# Reading a nanobody interface on a C-deglycosylation enzyme

The starting design is a nanobody (VHH) that sits across several strands of its target, the beta subunit of a C-deglycosylation enzyme from an unclassified Novosphingobium. All structures and binding effects described here are computed, and none has been measured.

Target sequence: MLPVERVIAENGLHICADGVRIDVRLPWYRSLPLSTIEIEALSIGGTPIDLTSVRFELEGKRWDFHQLAEQTDAFWFVLDQAQLLVPGQTLEPGSEHEVAVTIALYPPYIPGMRRSNSQKLTLKALEGKVQ

Starting nanobody: QVQLVESGGGSVQPGESLRLSCQASGRSISTISMAWYRQAPGKQRELVARIMASGRTRYGDSAWGRFTISRDNTRNTVYLQMTSLNVEDTAVYYCNGEYHDFSDGIKEIYYWGRGTQVTVSS

Computed backbone of the complex, before any changes:
């Protein structure tokens, strides 16, 4: 599977006290600044999620999606997973859900480029695991 | 089944302002990336401004510093506030939506309005 096709981590759907967490990979060949990353779409069980309520977490730091634009010096390294924090979701432990994510990229070393990379996986809702 | 209807176009003089509106129906824009494009006679259609479902904005070179895109998800409407208009802004302005549909595979669906004419002349 090509790096651009790998958006969602295996076993990446976790139940938390305040919602769910979805582990995501950078779907690119090189590490990128967060300012070049956009989360364009997220769905759980076929239901689109309001992205204004979702937070992006990397290495313990959290942002609303629109705040990523300001993070020119924070990098998402290709081997690190980030988390999408979806509030107010209630999932039954062990249940399976179709999760879909689209991440758009604007690699700064390729002027004018925009690449949207999507993945859809059926994931089991795992209790209490956080990466 | 999604319709985008632009309004607010018209004729103005250089230096004046206009506010364009794009009313969507058939689907909530809260999960759609929305944009304004324009096309002047004899030119290619170009991006003016984009506002993602997340609220993040991007502007084309011609709009930088003069135009502001915004959305009102409760009214299902996207706006383009244009200020300091000049003759080169004369074009048909189109509302656009980009939706990622995961119901059957992975699809990108694009919605286009019919456009609204903006004319800037002295």
């Amino acid at each position: 599977m090509l790096p651009v096709e790998r958006v969602i981590a295996e076993n990446g759907l976790h139940i938390c006290a305040d919602g769910v967490r979805i582990d995501v990979r950078l779907p690119w060949y090189r590490s990128l600044p967060l300012s070049t990353i956009e989360i364009e779409a997220l769905s759980i069980g076929g239901t689109p999620i309001d992205l204004t309520s979702v937070r992006f977490e990397l290495e313990g730091k959290r942002w609303d999606f629109h705040q990523l634009a300001e993070q020119t010096d924070a990098f998402w390294f290709v081997l690190d997973q980030a988390q999408l924090l979806v509030p107010g979701q209630t999932l039954e432990p062990g249940s399976e859900h179709e999760v879909a994510v689209t991440i758009a990229l604007y690699p700064p070393y390729i002027p004018g480029m925009r690449r949207s990379n999507s993945q859809k996986l059926t994931l089991k809702a795992l209790e209490g695991k956080v990466q | 089944q999604v319709q985008l209807v632009e309004s607010g176009g018209g004729s103005v003089q250089p230096g004046e302002s206009l506010r364009l509106s794009c009313q969507a129906s058939g689907r909530s824009i809260s999960t759609i990336s929305m944009a304004w494009y324009r096309q002047a006679p004899g030119k290619q259609r170009e991006l003016v401004a984009r506002i993602m479902a997340s609220g993040r904005t991007r502007y084309g070179d011609s709009a930088w510093g003069r135009f502001t895109i915004s959305r009102d998800n409760t009214r299902n409407t996207v706006y383009l506030q244009m200020t300091s208009l000049n003759v080169e802004d004369t074009a048909v302005y189109y509302c656009n939506g980009e939706y990622h549909d995961f119901s059957d595979g992975i699809k990108e669906i694009y919605y286009w309005g019919r456009g609204t004419q903006v004319t800037v002349s002295s």

Residues are numbered sequentially along each chain, without an antibody scheme. In the binder's CDR1, T31 rests on target P48. CDR2 gathers around target E38, which touches binder M52 and forms salt bridges with binder R56 and R58. In CDR3, H100, F102 and I106 lie along the strands bearing target A41, T102 and K120, while binder E98 sits near target E40 and R114.

Each design is made from the best one so far, called the parent, and compared with it. All changes are in the binder.

## 1. T31N and H100Y

What happens when T31N in CDR1 is combined with H100Y in CDR3?

The pair is expected to hurt and is dropped. In the parent, T31 touches target P48, while H100 hydrogen-bonds to target E40 and lies against target A41 and T102. Asparagine is more polar than threonine and tyrosine is larger than histidine, so either might fit poorly. The design cannot be placed reliably on the target, leaving the cause open.

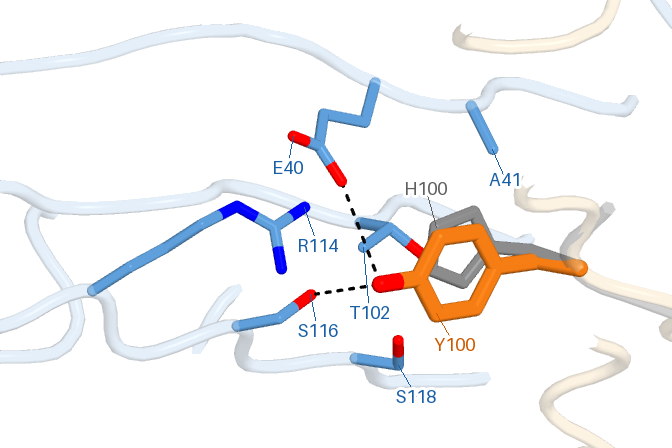
H100Y, with the old side chain in gray, the new one in orange and target residues including E40, A41 and T102 in blue. These views use one predicted model apiece and draw its polar contacts as dashes; the text follows the consensus of the predictions, so the two can differ.

## 2. M52F

How does the design fare with M52F alone in CDR2?

This is a predicted loss, so the starting design remains the parent. M52 leans on target E38, but no dependable binding arrangement emerges with F52. In this setting, a rigid ring may be harder to accommodate than flexible methionine.

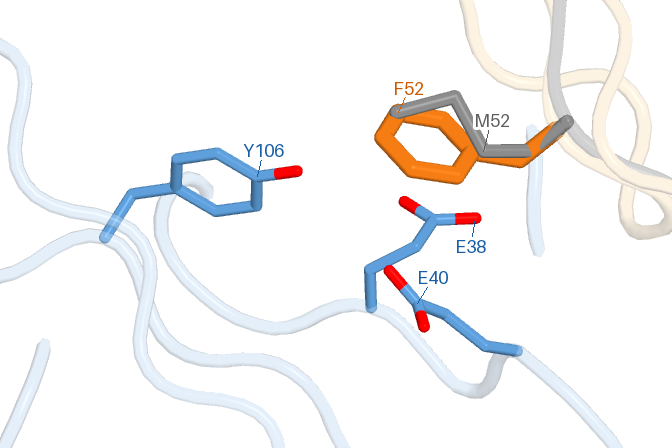
M52F beside target E38, E40 and Y106.

## 3. D104G

Does D104G in CDR3 make a difference?

It is predicted to be harmless, with no clear benefit, and is not kept. Aspartate and glycine both only graze target K120, which suggests that the negative charge contributes little despite the nearby lysine.

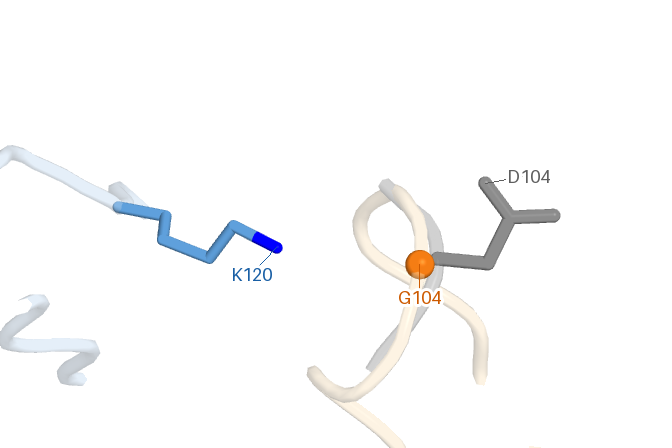
D104G next to target K120.

## 4. M52F and F102Y

What follows when M52F in CDR2 is joined by F102Y in CDR3?

Together they are expected to help, and this design becomes the parent. F52 keeps methionine's contact with target E38 and also reaches target E40 and Y106. Y102 preserves the packing against target A41 and A100 and the backbone hydrogen bond to target K120. It adds contact with target S43 and hydrogen bonds to the side chain and backbone of target T102. Binder H100 also settles against target E40.

Since M52F alone is a predicted loss, the tyrosine probably makes the difference, its hydroxyl finding polar partners while the ring stays packed. F102Y is not tested alone, so whether F52 helps alongside it is unknown.

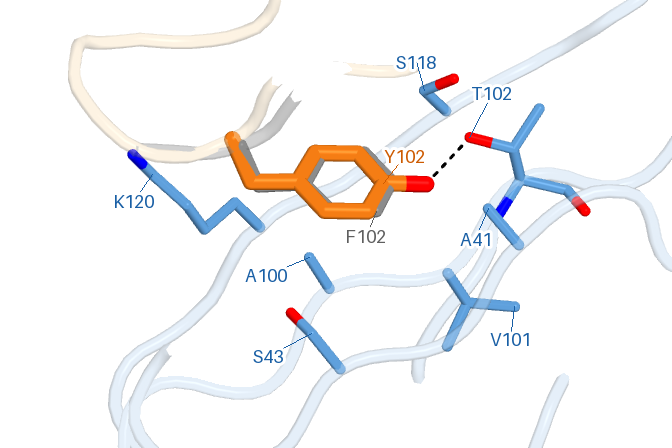
F102Y among target A41, S43, A100, T102 and K120.

## 5. H100F

What does H100F in CDR3 do to this parent?

Predicted binding stays about level, and histidine is retained. F100 gives up the hydrogen bond to target E40 but still lies against target E40, A41 and T102, and now meets target S116. Binder S54 loses touch with target F65. Ring packing may matter more here than the hydrogen bond.

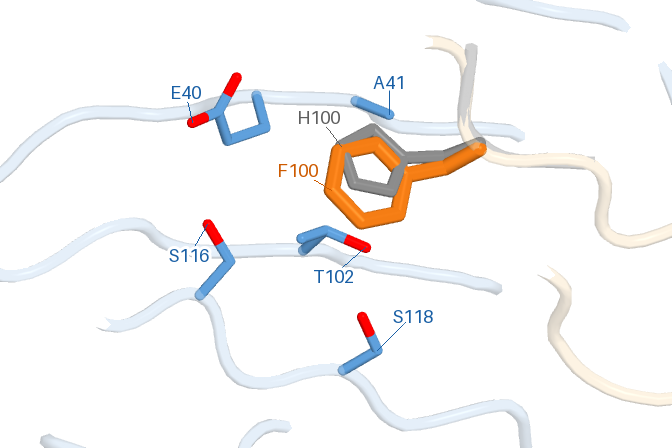
H100F with target E40, A41, T102 and S116.

## 6. R50L and S54N

How do R50L and S54N, both in CDR2, affect the design?

They bring a large predicted loss, and neither is carried forward. In the parent, R50 lies near the similarly charged target R114, and S54 touches target F65. Removing a repulsion looks attractive, yet the new complex has no trustworthy structure. Arginine might support the binder's loops, or asparagine might crowd a spot suited to serine, but their effects cannot be separated.

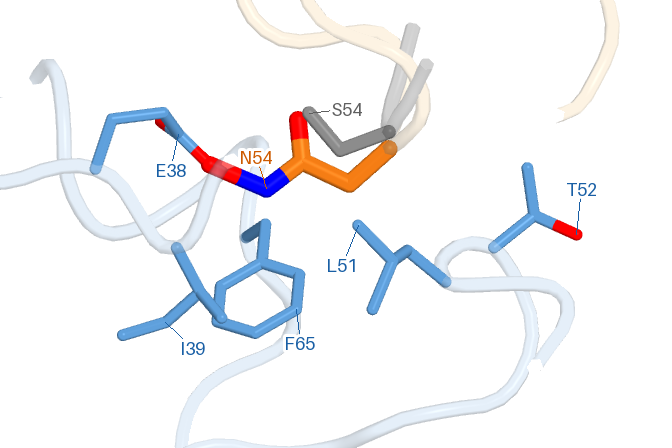
S54N near target E38, L51, T52 and F65.

## 7. S103Y and I106V

What comes of making S103Y and I106V together in CDR3?

The combination is predicted to be very harmful, so the parent stands. S103 only brushes target K120, whereas I106 lies along target S118, Q119 and K120. Shorter valine could cover less of that strand, or bulky tyrosine could disturb the loop. With the design's placement uncertain, both remain guesses.

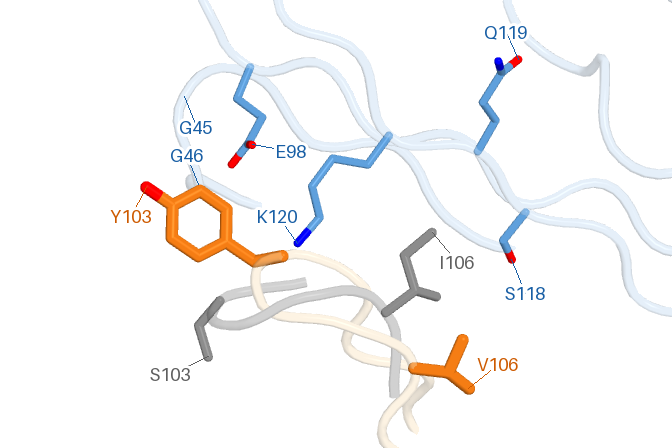
I106V and S103Y with target residues including S118, Q119 and K120.

## 8. R58Y and Y102G

Where does R58Y in CDR2 with Y102G in CDR3 leave the design?

These changes are expected to hurt badly and are discarded. The parent's R58 rests against target Y106, and its Y102 covers target A41, S43 and A100 while hydrogen-bonding to target T102. Glycine removes both ring and hydroxyl and makes the loop more flexible. That is a plausible cause, but R58Y may contribute, and the new contacts cannot be established.

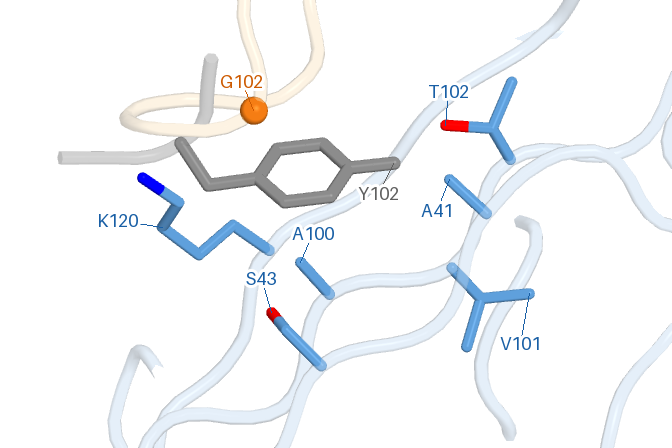
Y102G alongside target A41, S43, A100 and T102.

## 9. E98R

What is the effect of reversing a CDR3 charge with E98R?

The result is a predicted gain, and R98 joins the parent. Glutamate here forms a salt bridge with target R114 but sits near the negative target E40. Arginine bridges to E40 instead and lies against R114 despite their shared charge.

Elsewhere, binder E108 gains a salt bridge with target R114, and binder R50 is no longer close to that positive charge. Binder R56 gains contact with target H66, while binder F52 loses target Y106. The benefit probably reflects better charge pairing across the whole patch.

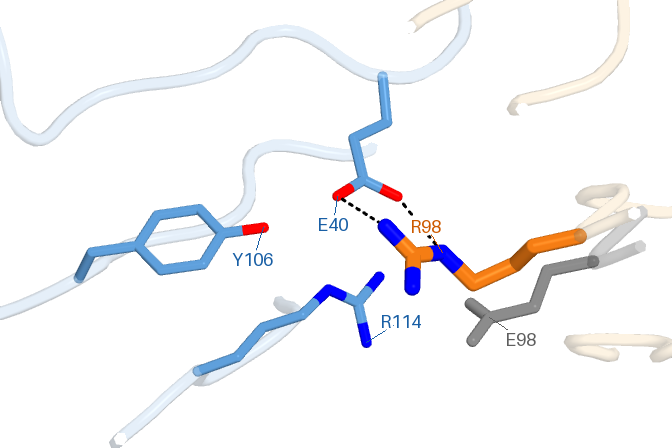
E98R beside target E40, Y106 and R114.

## 10. T31F

How does CDR1 respond to T31F?

The change is predicted to be helpful and is carried forward. Threonine touches target P48, while phenylalanine spans both target P48 and I49. The larger nonpolar side chain appears to cover more of this hydrophobic stretch of loop.

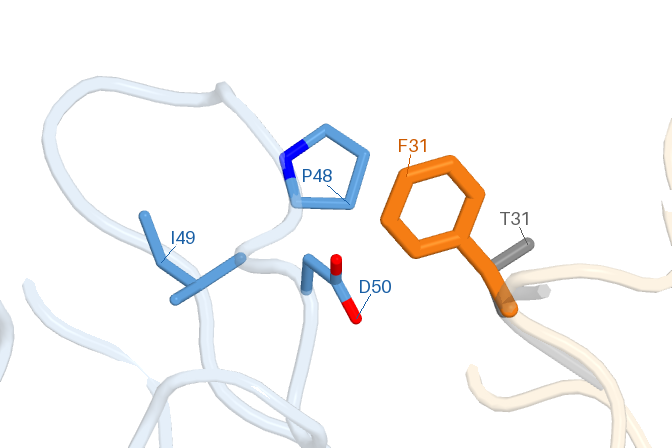
T31F at target P48, I49 and D50.

## 11. H100F and Y110E

Does pairing H100F with Y110E in CDR3 alter the outlook?

The pair is expected to be roughly neutral, and the parent is unchanged. F100 maintains packing with target E40, A41 and T102 without histidine's hydrogen bond. Y110 only skims target R114, and E110 finds no lasting partner, suggesting a peripheral position. Binder S54 loses a hydrogen bond to target E38, while binder E108 is no longer near the like-charged target E40, so small effects may cancel.

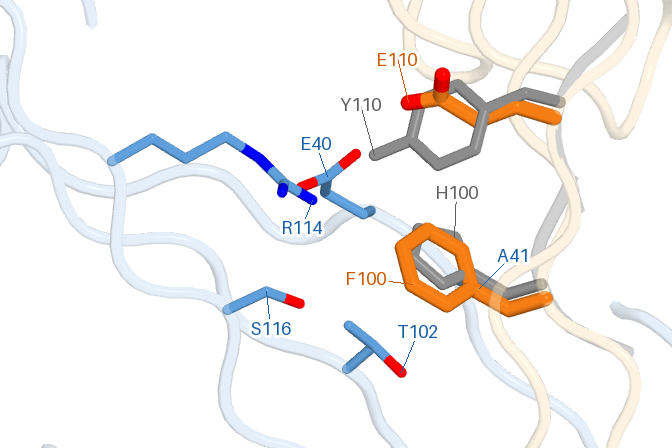
H100F and Y110E with target E40, A41, T102 and R114.

## 12. R56Y and D104N

What happens with R56Y in CDR2 and D104N in CDR3?

A large predicted loss follows, and both are left behind. R56 forms a salt bridge with target E38, hydrogen-bonds to the backbone of target S35 and I37, and lies against target E38, H66 and A69. Tyrosine keeps only the packing with E38 and A69. N104 loses just a glancing contact with target K120. R56Y is therefore the likelier cause, although this design does not isolate it.

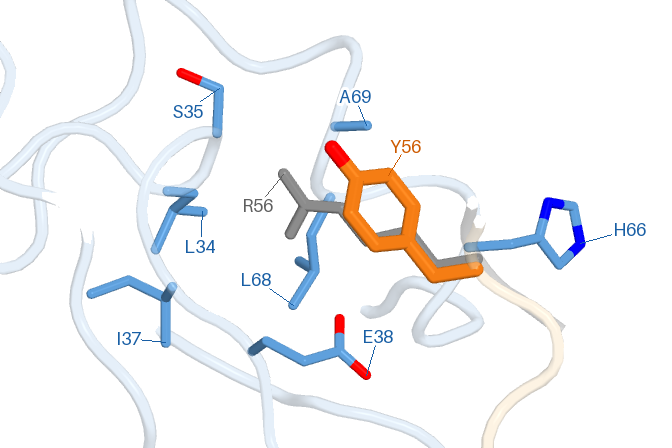
R56Y among target S35, I37, E38, H66 and A69.

## 13. H100F

How does H100F fare alone, now that the parent carries F31 and R98?

It is predicted to be harmless but offers no clear advance, so H100 stays. Either ring fits against target E40, A41 and T102. The hydrogen bond to target E40 disappears, perhaps offset because binder E108 no longer sits close to that same negative charge.

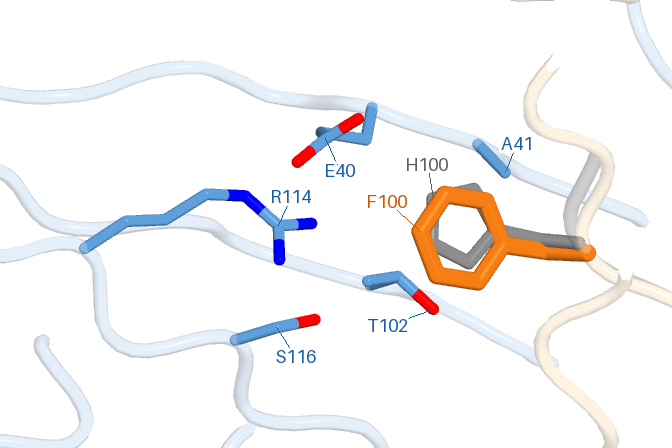
H100F near target E40, A41, T102 and R114.

## 14. F31W

What does F31W do in CDR1?

Tryptophan is expected to hurt greatly, and the parent keeps F31. Phenylalanine lies against target P48 and I49, whereas the tryptophan design has no convincing placement. Its fused rings may be too bulky for the space beside this loop.

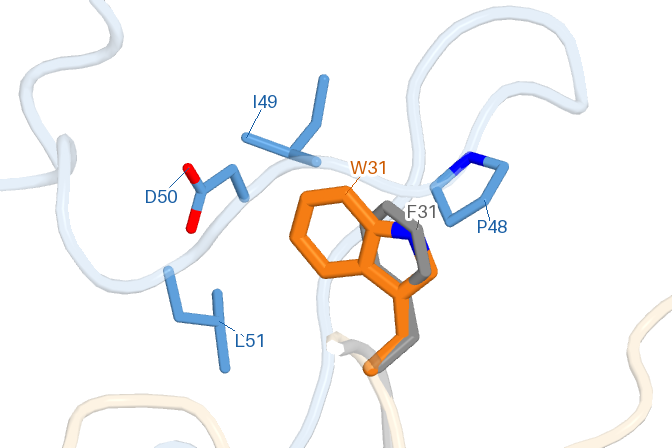
F31W laid onto the parent's pose, with target P48, I49, D50 and L51.

## 15. F31I

What about F31I at the same position?

There is no clear predicted gain or loss, and the change is not adopted. Isoleucine holds on to target P48 but does not reach target I49. That contact thus seems dispensable, and a hydrophobic side chain of suitable size may matter more than an aromatic ring.

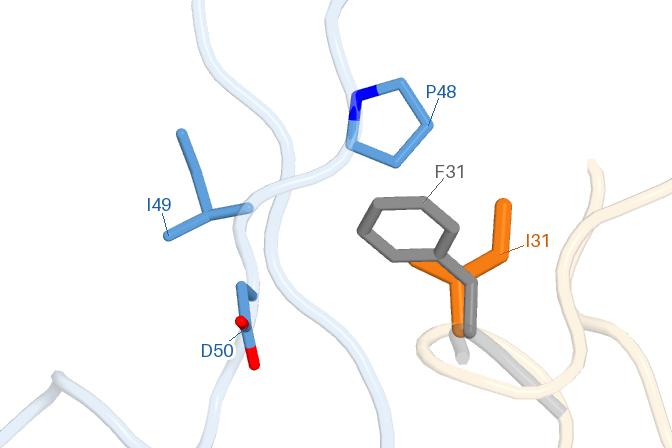
F31I beside target P48, I49 and D50.

## 16. R56K

How does the design respond to R56K in CDR2?

The swap is predicted to be very harmful, so arginine remains. Lysine preserves the positive charge, yet the design cannot be positioned with any certainty. Arginine's broad, flat guanidinium group can engage target E38 and the backbone of target S35 and I37 together, which lysine's amine probably cannot reproduce.

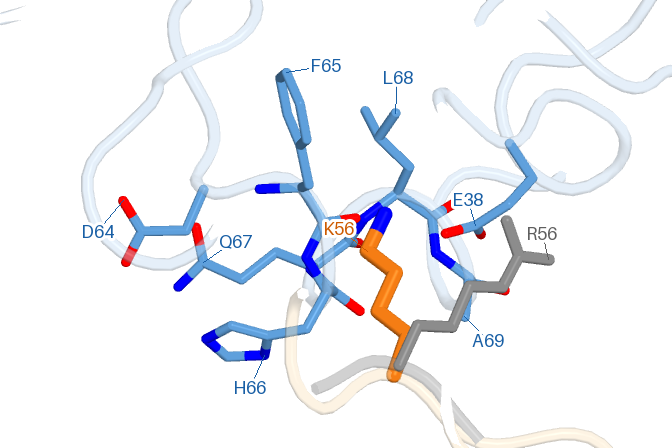
R56K laid onto the parent's pose, with target E38, F65, H66 and A69.

## 17. R98E

What happens when R98E restores the original CDR3 glutamate?

The reversal is a predicted loss, and R98 is retained. Binder E98 again pairs with target R114 and faces the negative target E40. Binder E108 loses its bridge to target R114, and binder R50 is once more near that positive charge. Binder F52 regains target Y106 as binder R56 loses target H66. This mirrors design 9 and supports the charge-pairing explanation.

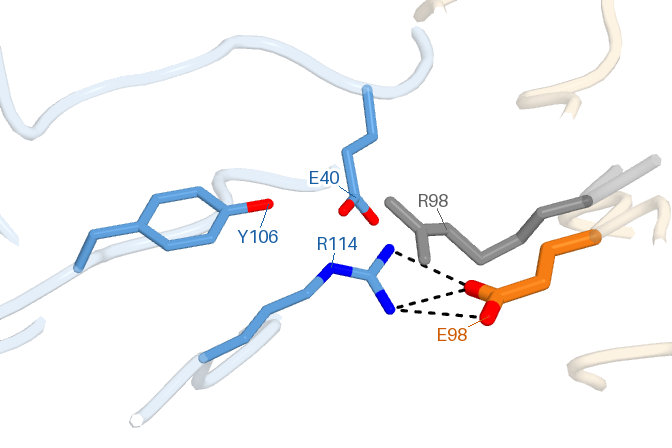
R98E beside target E40, Y106 and R114.

## 18. H100F and D104G

What do H100F and D104G do together in CDR3?

They are expected neither to help nor to hurt appreciably, and the parent stays. F100 again keeps the packing but loses the hydrogen bond to target E40, and binder E108 is no longer near that charge. G104 makes a backbone hydrogen bond to target K120 as binder G105 loses its own, apparently an even trade.

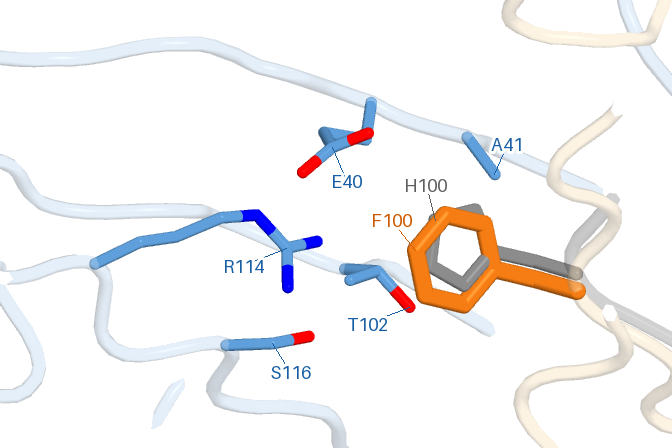
H100F with target E40, A41, T102 and S116.

## What this target wants from a binder

The best overall is design 10, which carries T31F, M52F, E98R and F102Y. It shows a large predicted gain over the start, and its interface is modelled with confidence.

Final nanobody: QVQLVESGGGSVQPGESLRLSCQASGRSISFISMAWYRQAPGKQRELVARIFASGRTRYGDSAWGRFTISRDNTRNTVYLQMTSLNVEDTAVYYCNGRYHDYSDGIKEIYYWGRGTQVTVSS

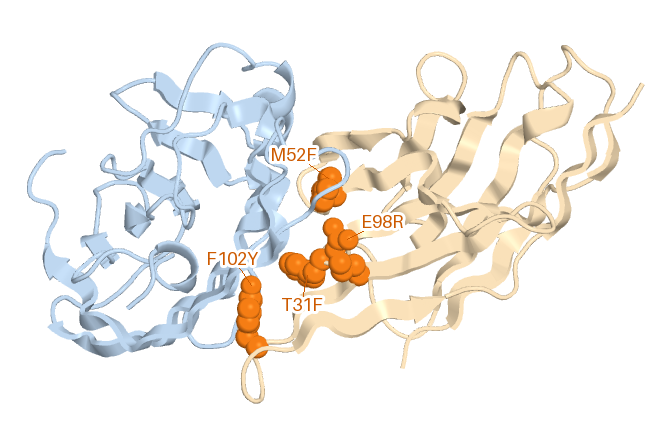
The whole final complex, with the target in pale blue, the binder in pale orange and side chains that differ from the start as orange spheres.

The predictions favor arginines facing the target's acidic strand. Binder R56 engages target E38 and the neighboring backbone, a role for which positive charge alone seems insufficient. Binder R98 pairs with target E40, leaving binder E108 to pair with target R114.

Around these charges, they favor tyrosine at binder position 102, where it both packs and hydrogen-bonds, and F52 is supported only in its company. Binder position 31 suits phenylalanine or isoleucine against target P48. Binder position 100 accepts histidine or phenylalanine about equally, and position 104 does not appear to need its charge.

The predictions argue against lysine at binder position 56, glutamate at 98 and tryptophan at 31, and probably against tyrosine at 56. Keeping binder R50, S54, R58, S103 and I106 is the cautious choice, although each is replaced only within a pair of changes, so its own share of the predicted loss is unknown.